# Side-chain replacements in a minibinder for an Aquincola protein

The target is a PEP-CTERM sorting domain-containing protein from Aquincola.

Target sequence: MKQYLALGAMALGLAAALPASAASFTFSFDNIDSVDEVDSENNTTLGFNLGADSFITGMRYEVDVEAFTNSWLSELTLRVGGMSGEGFDFIPVPDVTESGRRTLTGSLDLLNQGLSFRLGSDGRLGLQFYDDINDLAGADGKWHSGRLTFDYVAAPVPEPATWATLVAGLGAVGLVASRRQRRDRRPRPD

Starting minibinder sequence: MTREERREARFRRIMAKAAPAREALAELGEEVRPVLVRKFPPGSSRSDDDYEFHILFVKVPRKRR

This is the structural model for those sequences.
Amino acid sequence: MKQYLALGAMALGLAAALPASAASFTFSFDNIDSVDEVDSENNTTLGFNLGADSFITGMRYEVDVEAFTNSWLSELTLRVGGMSGEGFDFIPVPDVTESGRRTLTGSLDLLNQGLSFRLGSDGRLGLQFYDDINDLAGADGKWHSGRLTFDYVAAPVPEPATWATLVAGLGAVGLVASRRQRRDRRPRPD
Amino acid sequence: MTREERREARFRRIMAKAAPAREALAELGEEVRPVLVRKFPPGSSRSDDDYEFHILFVKVPRKRR
Repeated sequence: MKQYLALGAMALGLAAALPASAASFTFSFDNIDSVDEVDSENNTTLGFNLGADSFITGMRYEVDVEAFTNSWLSELTLRVGGMSGEGFDFIPVPDVTESGRRTLTGSLDLLNQGLSFRLGSDGRLGLQFYDDINDLAGADGKWHSGRLTFDYVAAPVPEPATWATLVAGLGAVGLVASRRQRRDRRPRPD
Repeated sequence: MTREERREARFRRIMAKAAPAREALAELGEEVRPVLVRKFPPGSSRSDDDYEFHILFVKVPRKRR
């Protein structure tokens, strides 16, 4: 029962218990080449800030993808996350071992499938378009167009009024402290 | 194992795991296609062999026509 730090943590937990926000982020693109194997400097990589510690729960997609001659559709891969933490590779046409072009739509319930993951403290969702096998120079395929929608739960943030109150409170404390101590010799107006 | 051998092994695993479910759904009149998702754990973000393969089935969108 000497968990009074736990009781203090409960007070902090009340601040941390602000409502989490369900949100969606949509990214649309055209003409992204699938060039090399994972982490090649030639690949297209993108990053988006969805807020620190955001929890990714779903991904919906509408994509138009092509594997060029001598490449397979099953090699087209989108890496999601993975910079400094969890993530997954998304292979939309895993069962087609030939070249060709496909328009695909789908919805992945990452949470129910055990594929959900939390962004780090930088809040960055990373994307990398790559080809699982790069046998030849140049691009092996292309994502002609696409729309990706990520569902996520944002970490709790204070509402604007709460934010203003917190800032004002901290400012007031700091102002008083500085007037008593560091602003010391500065004359106080009467 | 070469990268080509790993690619083929992955394809075989996908096809083997997907086939019974696709066949069962087809018998019920559901058209689906597989999607492969390779989950990687925290701290293993690049060429980690700890990937978990997940085969998801996505309903083929019914054309508006």

All structures and binding effects described here are computed predictions, not experimental findings.

## Step 1. Positions 10, 22, 36 and 56

The combination R10→W, R22→S, L36→Y and L56→A is a large loss for predicted binding against the starting design, the first reference. Beforehand, the helical arginines R10 and R22 form salt bridges with target D132 and D95. On the binder's strands, L36 rests against target I91 and P94, and L56 against target L108 and Q113. The variant cannot be placed reliably on the target. Lost charge pairing and disturbed hydrophobic fit may both contribute, but no single replacement can be blamed.

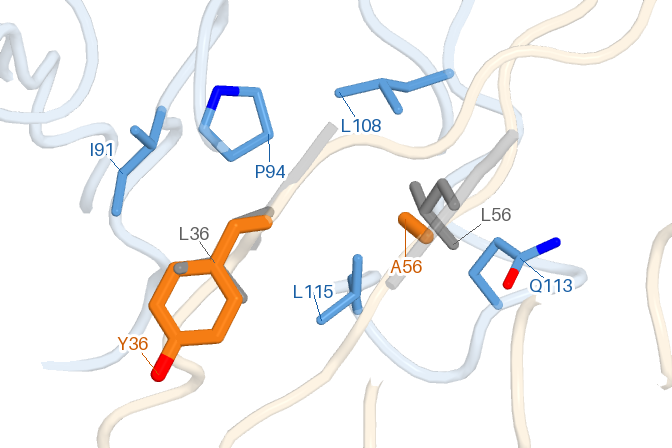
L36→Y and L56→A near target I91, P94, L108 and Q113, with old side chains gray, new ones orange and target residues blue. Only one of the repeated predictions is pictured each time, with dashes for its possible hydrogen bonds; the text goes by what most predictions agree on, which may be fewer bonds.

## Step 2. Positions 38, 40, 46 and 61

The predicted outcome of R38→W, F40→W, R46→G and P61→D is a loss of binding, so the reference stands. On the first strand, R38 forms salt bridges with target D89 and D132 and a hydrogen bond with target Y130. Tryptophan retains only the backbone bond to D89. Binder W40 keeps the phenylalanine's contacts, and loop positions 46 and 61 have little or none to lose. Removing R38 is therefore the likeliest cause, though it is not tested alone.

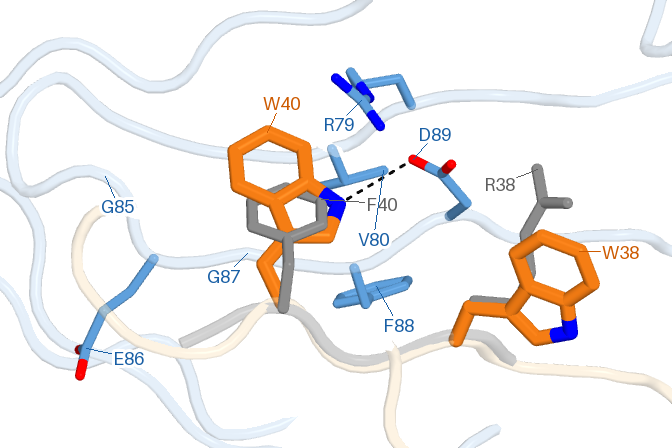
R38→W and F40→W beside target R79, G87, F88 and D89.

## Step 3. Position 36

Following L36→M, predicted affinity is maintained, and the reference is kept. Methionine preserves this strand residue's backbone hydrogen bond to target I91 and covers the same I91 and P94 surface. Either nonpolar side chain appears adequate.

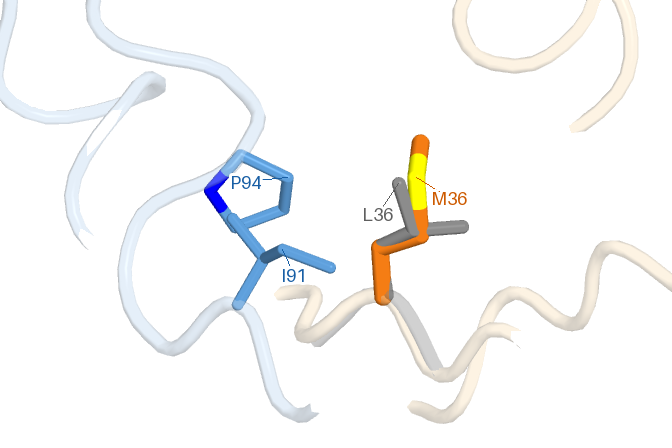
L36→M beside target I91 and P94.

## Step 4. Positions 4, 11, 40 and 45

Should E4→H, F11→Y, F40→L and S45→E be made, recognition of the target is expected to continue unaltered. In the helix, H4 meets target I133 and removes a negative charge near target D135, while Y11 trades contact with target D95 and T97 for a hydrogen bond to D132. On the strand, L40 keeps its backbone bond to target G87 but loses contact with E86. Loop position 45 stays unengaged. These effects may be small or may cancel, and none of the replacements is retained.

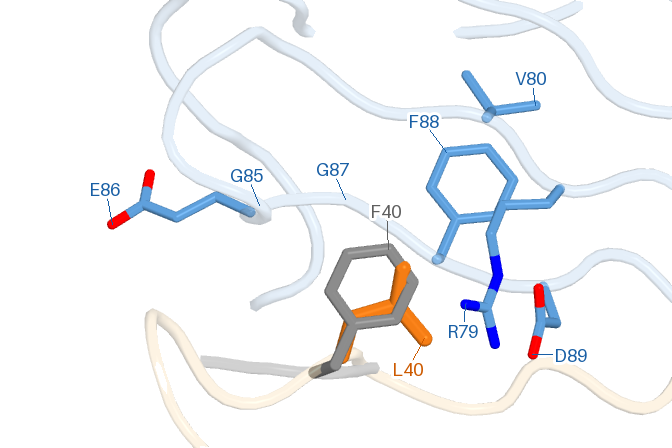
F40→L near target R79, E86, G87 and F88.

## Step 5. Position 40

F40→Y is binding-neutral in the model and is not adopted. The ring still lies against target R79, E86, G87 and F88, and tyrosine adds a hydrogen bond to the backbone of target V80. That bond may only repay the cost of taking the hydroxyl out of water.

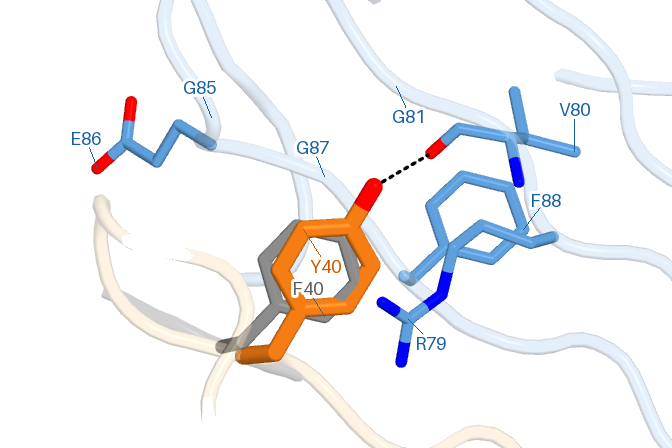
F40→Y among target R79, V80, E86, G87 and F88.

## Step 6. Position 3

The computed outcome of R3→H is no real change in binding, and R3 stays. Near the start of the helix, this arginine pairs with target E37 and bonds to the backbone of target D132. Histidine makes no lasting contact, which suggests that these peripheral interactions contribute little.

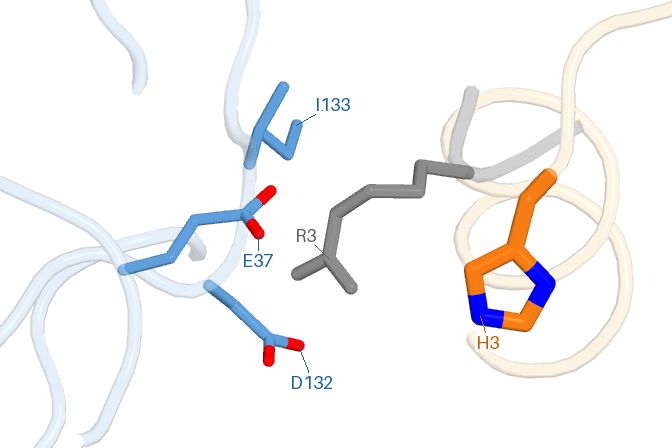
R3→H near target E37, D132 and I133.

## Step 7. Position 7

After R7→Y, modelled affinity holds level with the reference, which stays in place. Helical R7 touches target W72 and I133 and forms a salt bridge with E75. Tyrosine instead lies against target D132 and I133, while binder E8 takes up contact with W72. The helix seems able to exchange one set of contacts for another.

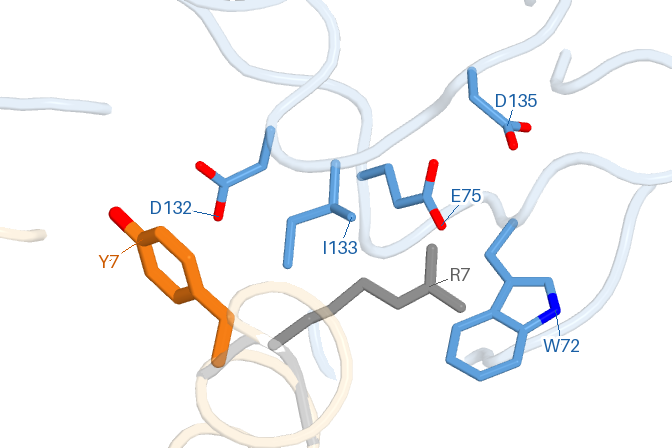
R7→Y near target W72, E75, D132 and I133.

## Step 8. Position 7 with a branched side chain

Should R7→I be made, predicted recognition will remain much the same, so the reference is unchanged. Isoleucine gives up the arginine's contacts and only grazes target D132, while binder E4 and E8 settle against target I133 and W72. Neighbouring residues may again compensate.

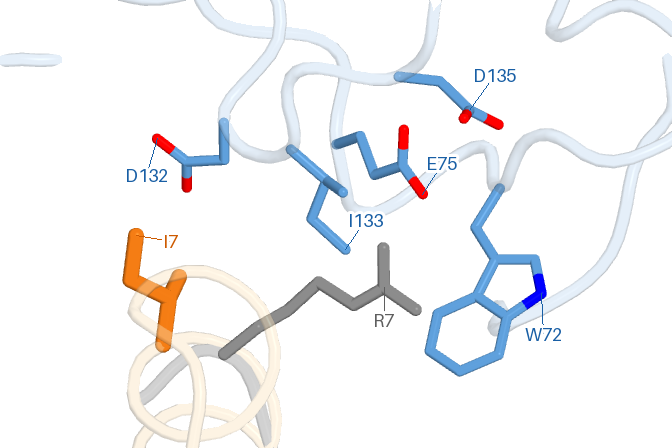
R7→I near target W72, E75, D132 and I133.

## Step 9. Position 35

V35→Y is a large loss for predicted binding and is discarded. On the first strand, valine sits against target F90; with tyrosine, the model finds no dependable bound arrangement. The much larger ring probably does not fit, and could hold the binder's strand away from the target strand it pairs with.

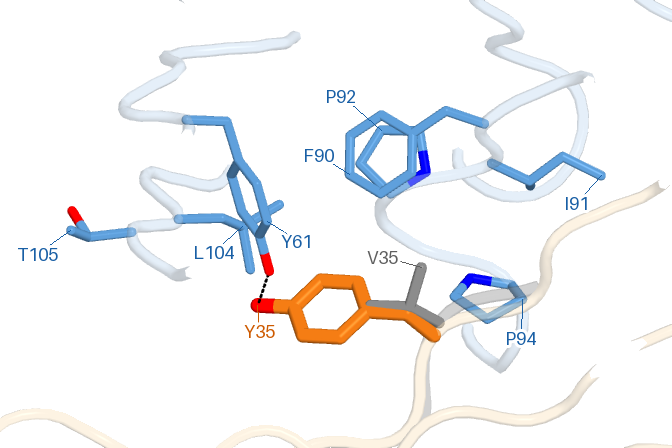
V35→Y among target Y61, F90, P92 and L104.

## Step 10. Positions 11, 36, 37 and 42

The predicted outcome of F11→N, L36→M, V37→I and P42→A is a gain in binding, and this variant becomes the reference. In the helix, N11 hydrogen-bonds to target D132, whereas phenylalanine touched D95 and T97. On the strand, M36 keeps the leucine's contacts, and I37 reaches target F90 as well as F88 and L115. Loop residue 42 shifts from target E86 to G85, and binder R7 switches its salt bridge from target E75 to D132.

Fuller hydrophobic packing at position 37 is a plausible contributor, but the credit cannot be assigned. L36→M alone is neutral in step 3.

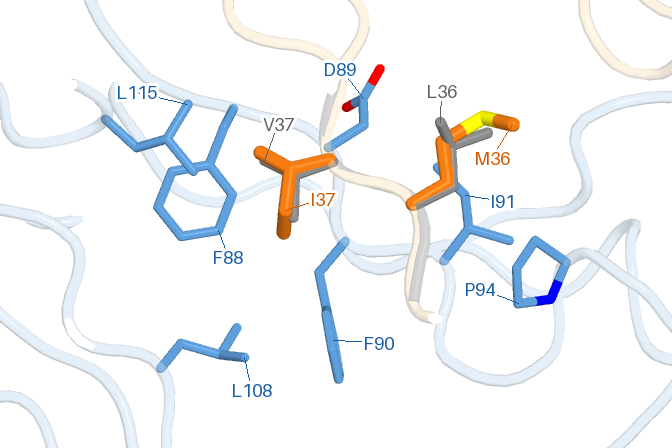
L36→M and V37→I beside target F88, F90, I91, P94 and L115.

## Step 11. Position 7 in the new reference

Following R7→Y, predicted affinity is maintained, and arginine is kept. Tyrosine forfeits the salt bridge with target D132 and finds no stable partner. As in steps 7 and 8, the positive charge here appears dispensable.

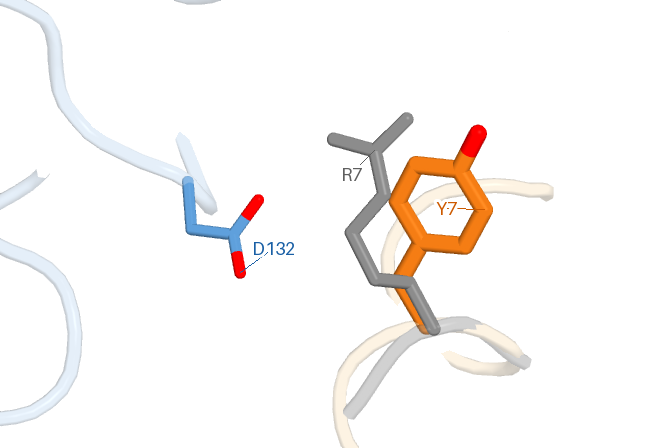
R7→Y near target D132.

## Step 12. Position 51

Should Y51→W be made, recognition is predicted to improve, and W51 joins the reference. In this loop, tyrosine hydrogen-bonds to target R79, whereas tryptophan only brushes R79 and D89, so its own contacts do not explain the gain. The benefit may be indirect. The backbone of binder S45 now bonds to target R79, binder R46 meets target D39, and binder R12 bonds to the backbone of target P94, although a backbone bond between binder G43 and target S84 is lost.

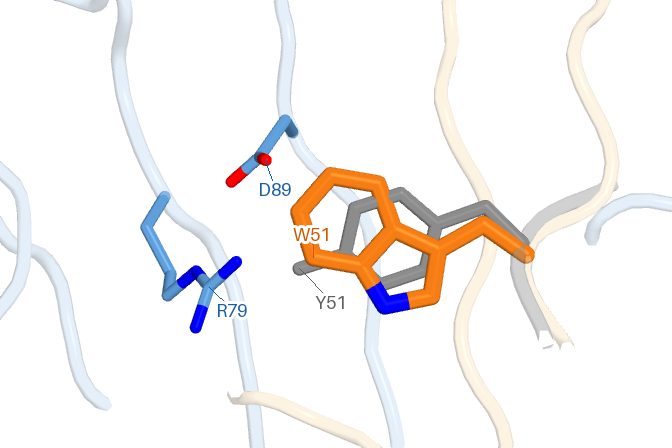
Y51→W near target R79 and D89, with the old binder laid onto the new pose.

## Step 13. Position 37

I37→M is a gain for predicted binding and is carried into the reference. Methionine keeps this strand position's contacts with target F88, F90 and L115 and extends to L108. Its longer, flexible side chain probably fills this hydrophobic patch more completely than the branched isoleucine does.

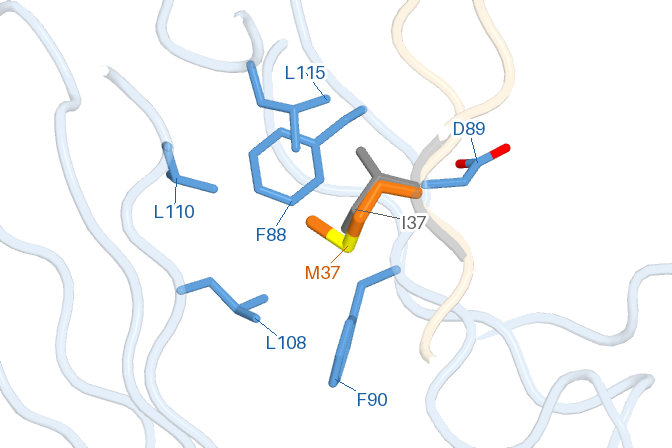
I37→M among target F88, F90, L108 and L115.

## Step 14. Position 4

The modelled outcome of E4→Q is a loss of binding, so E4 remains. This helical glutamate lies near the like charge of target E37, and glutamine removes that repulsion while touching target I133. These local changes do not explain the loss. Further along the helix, however, binder R12 loses its hold on target P94 and T97, which may matter more.

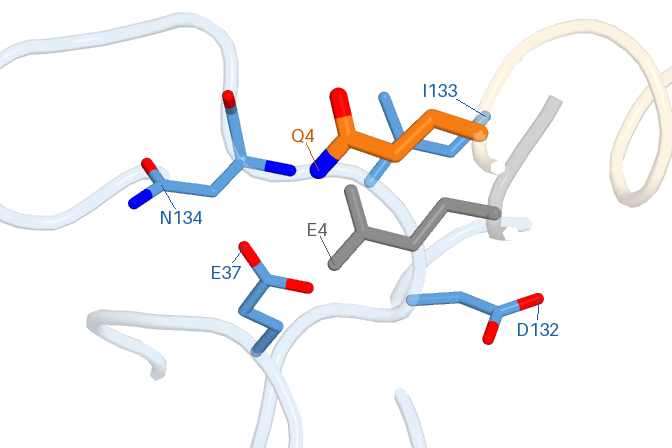
E4→Q near target E37, D132, I133 and N134.

## Step 15. Positions 4, 8, 37 and 40

Following E4→A, E8→Q, M37→I and F40→R, predicted affinity decreases sharply, and the reference stands. In the helix, A4 makes only glancing contact, and Q8 keeps target I133 but loses W72. On the strand, I37 gives up target L108, reversing step 13. Binder R40 gains hydrogen bonds to the target backbone, but loses contact with target F88 and puts a positive charge beside target R79. Repulsion and poorer hydrophobic packing probably combine, though their shares are unknown.

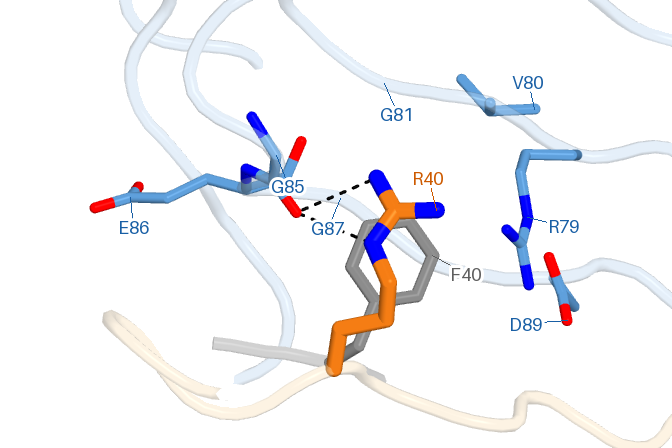
F40→R near target R79, G85, E86 and G87.

## What the target asks of a binder

The best design is the reference established in step 13, with predicted binding far better than at the start. It carries F11→N, L36→M, V37→M, P42→A and Y51→W.

Final sequence: MTREERREARNRRIMAKAAPAREALAELGEEVRPVMMRKFPAGSSRSDDDWEFHILFVKVPRKRR

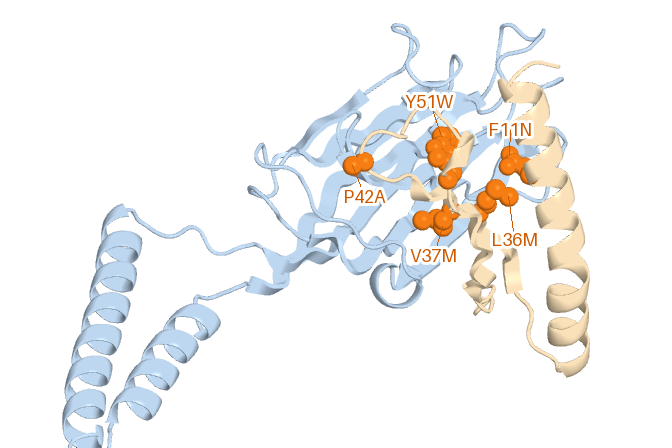
The whole final complex, with the target pale blue, the binder pale orange and side chains that differ from the start as orange spheres.

The predictions favor a binder strand whose positions 36, 38 and 40 pair through the backbone with target I91, D89 and G87. Along it, they favor a compact valine at 35, leucine or methionine at 36, and a long, flexible hydrophobic residue at 37 for target F88, F90, L108 and L115. Arginine appears to suit position 38, between target D89 and D132, and phenylalanine or tyrosine suits position 40. Beyond the strand, tryptophan is preferred to tyrosine at 51, while helix positions 3 and 7 tolerate the replacements tried.

The predictions disfavor a bulky ring at 35 and, in the final design, glutamine at 4. Less certainly, because the evidence comes from combined replacements, they also disfavor removing binder R38 or placing a positive charge at position 40, next to target R79.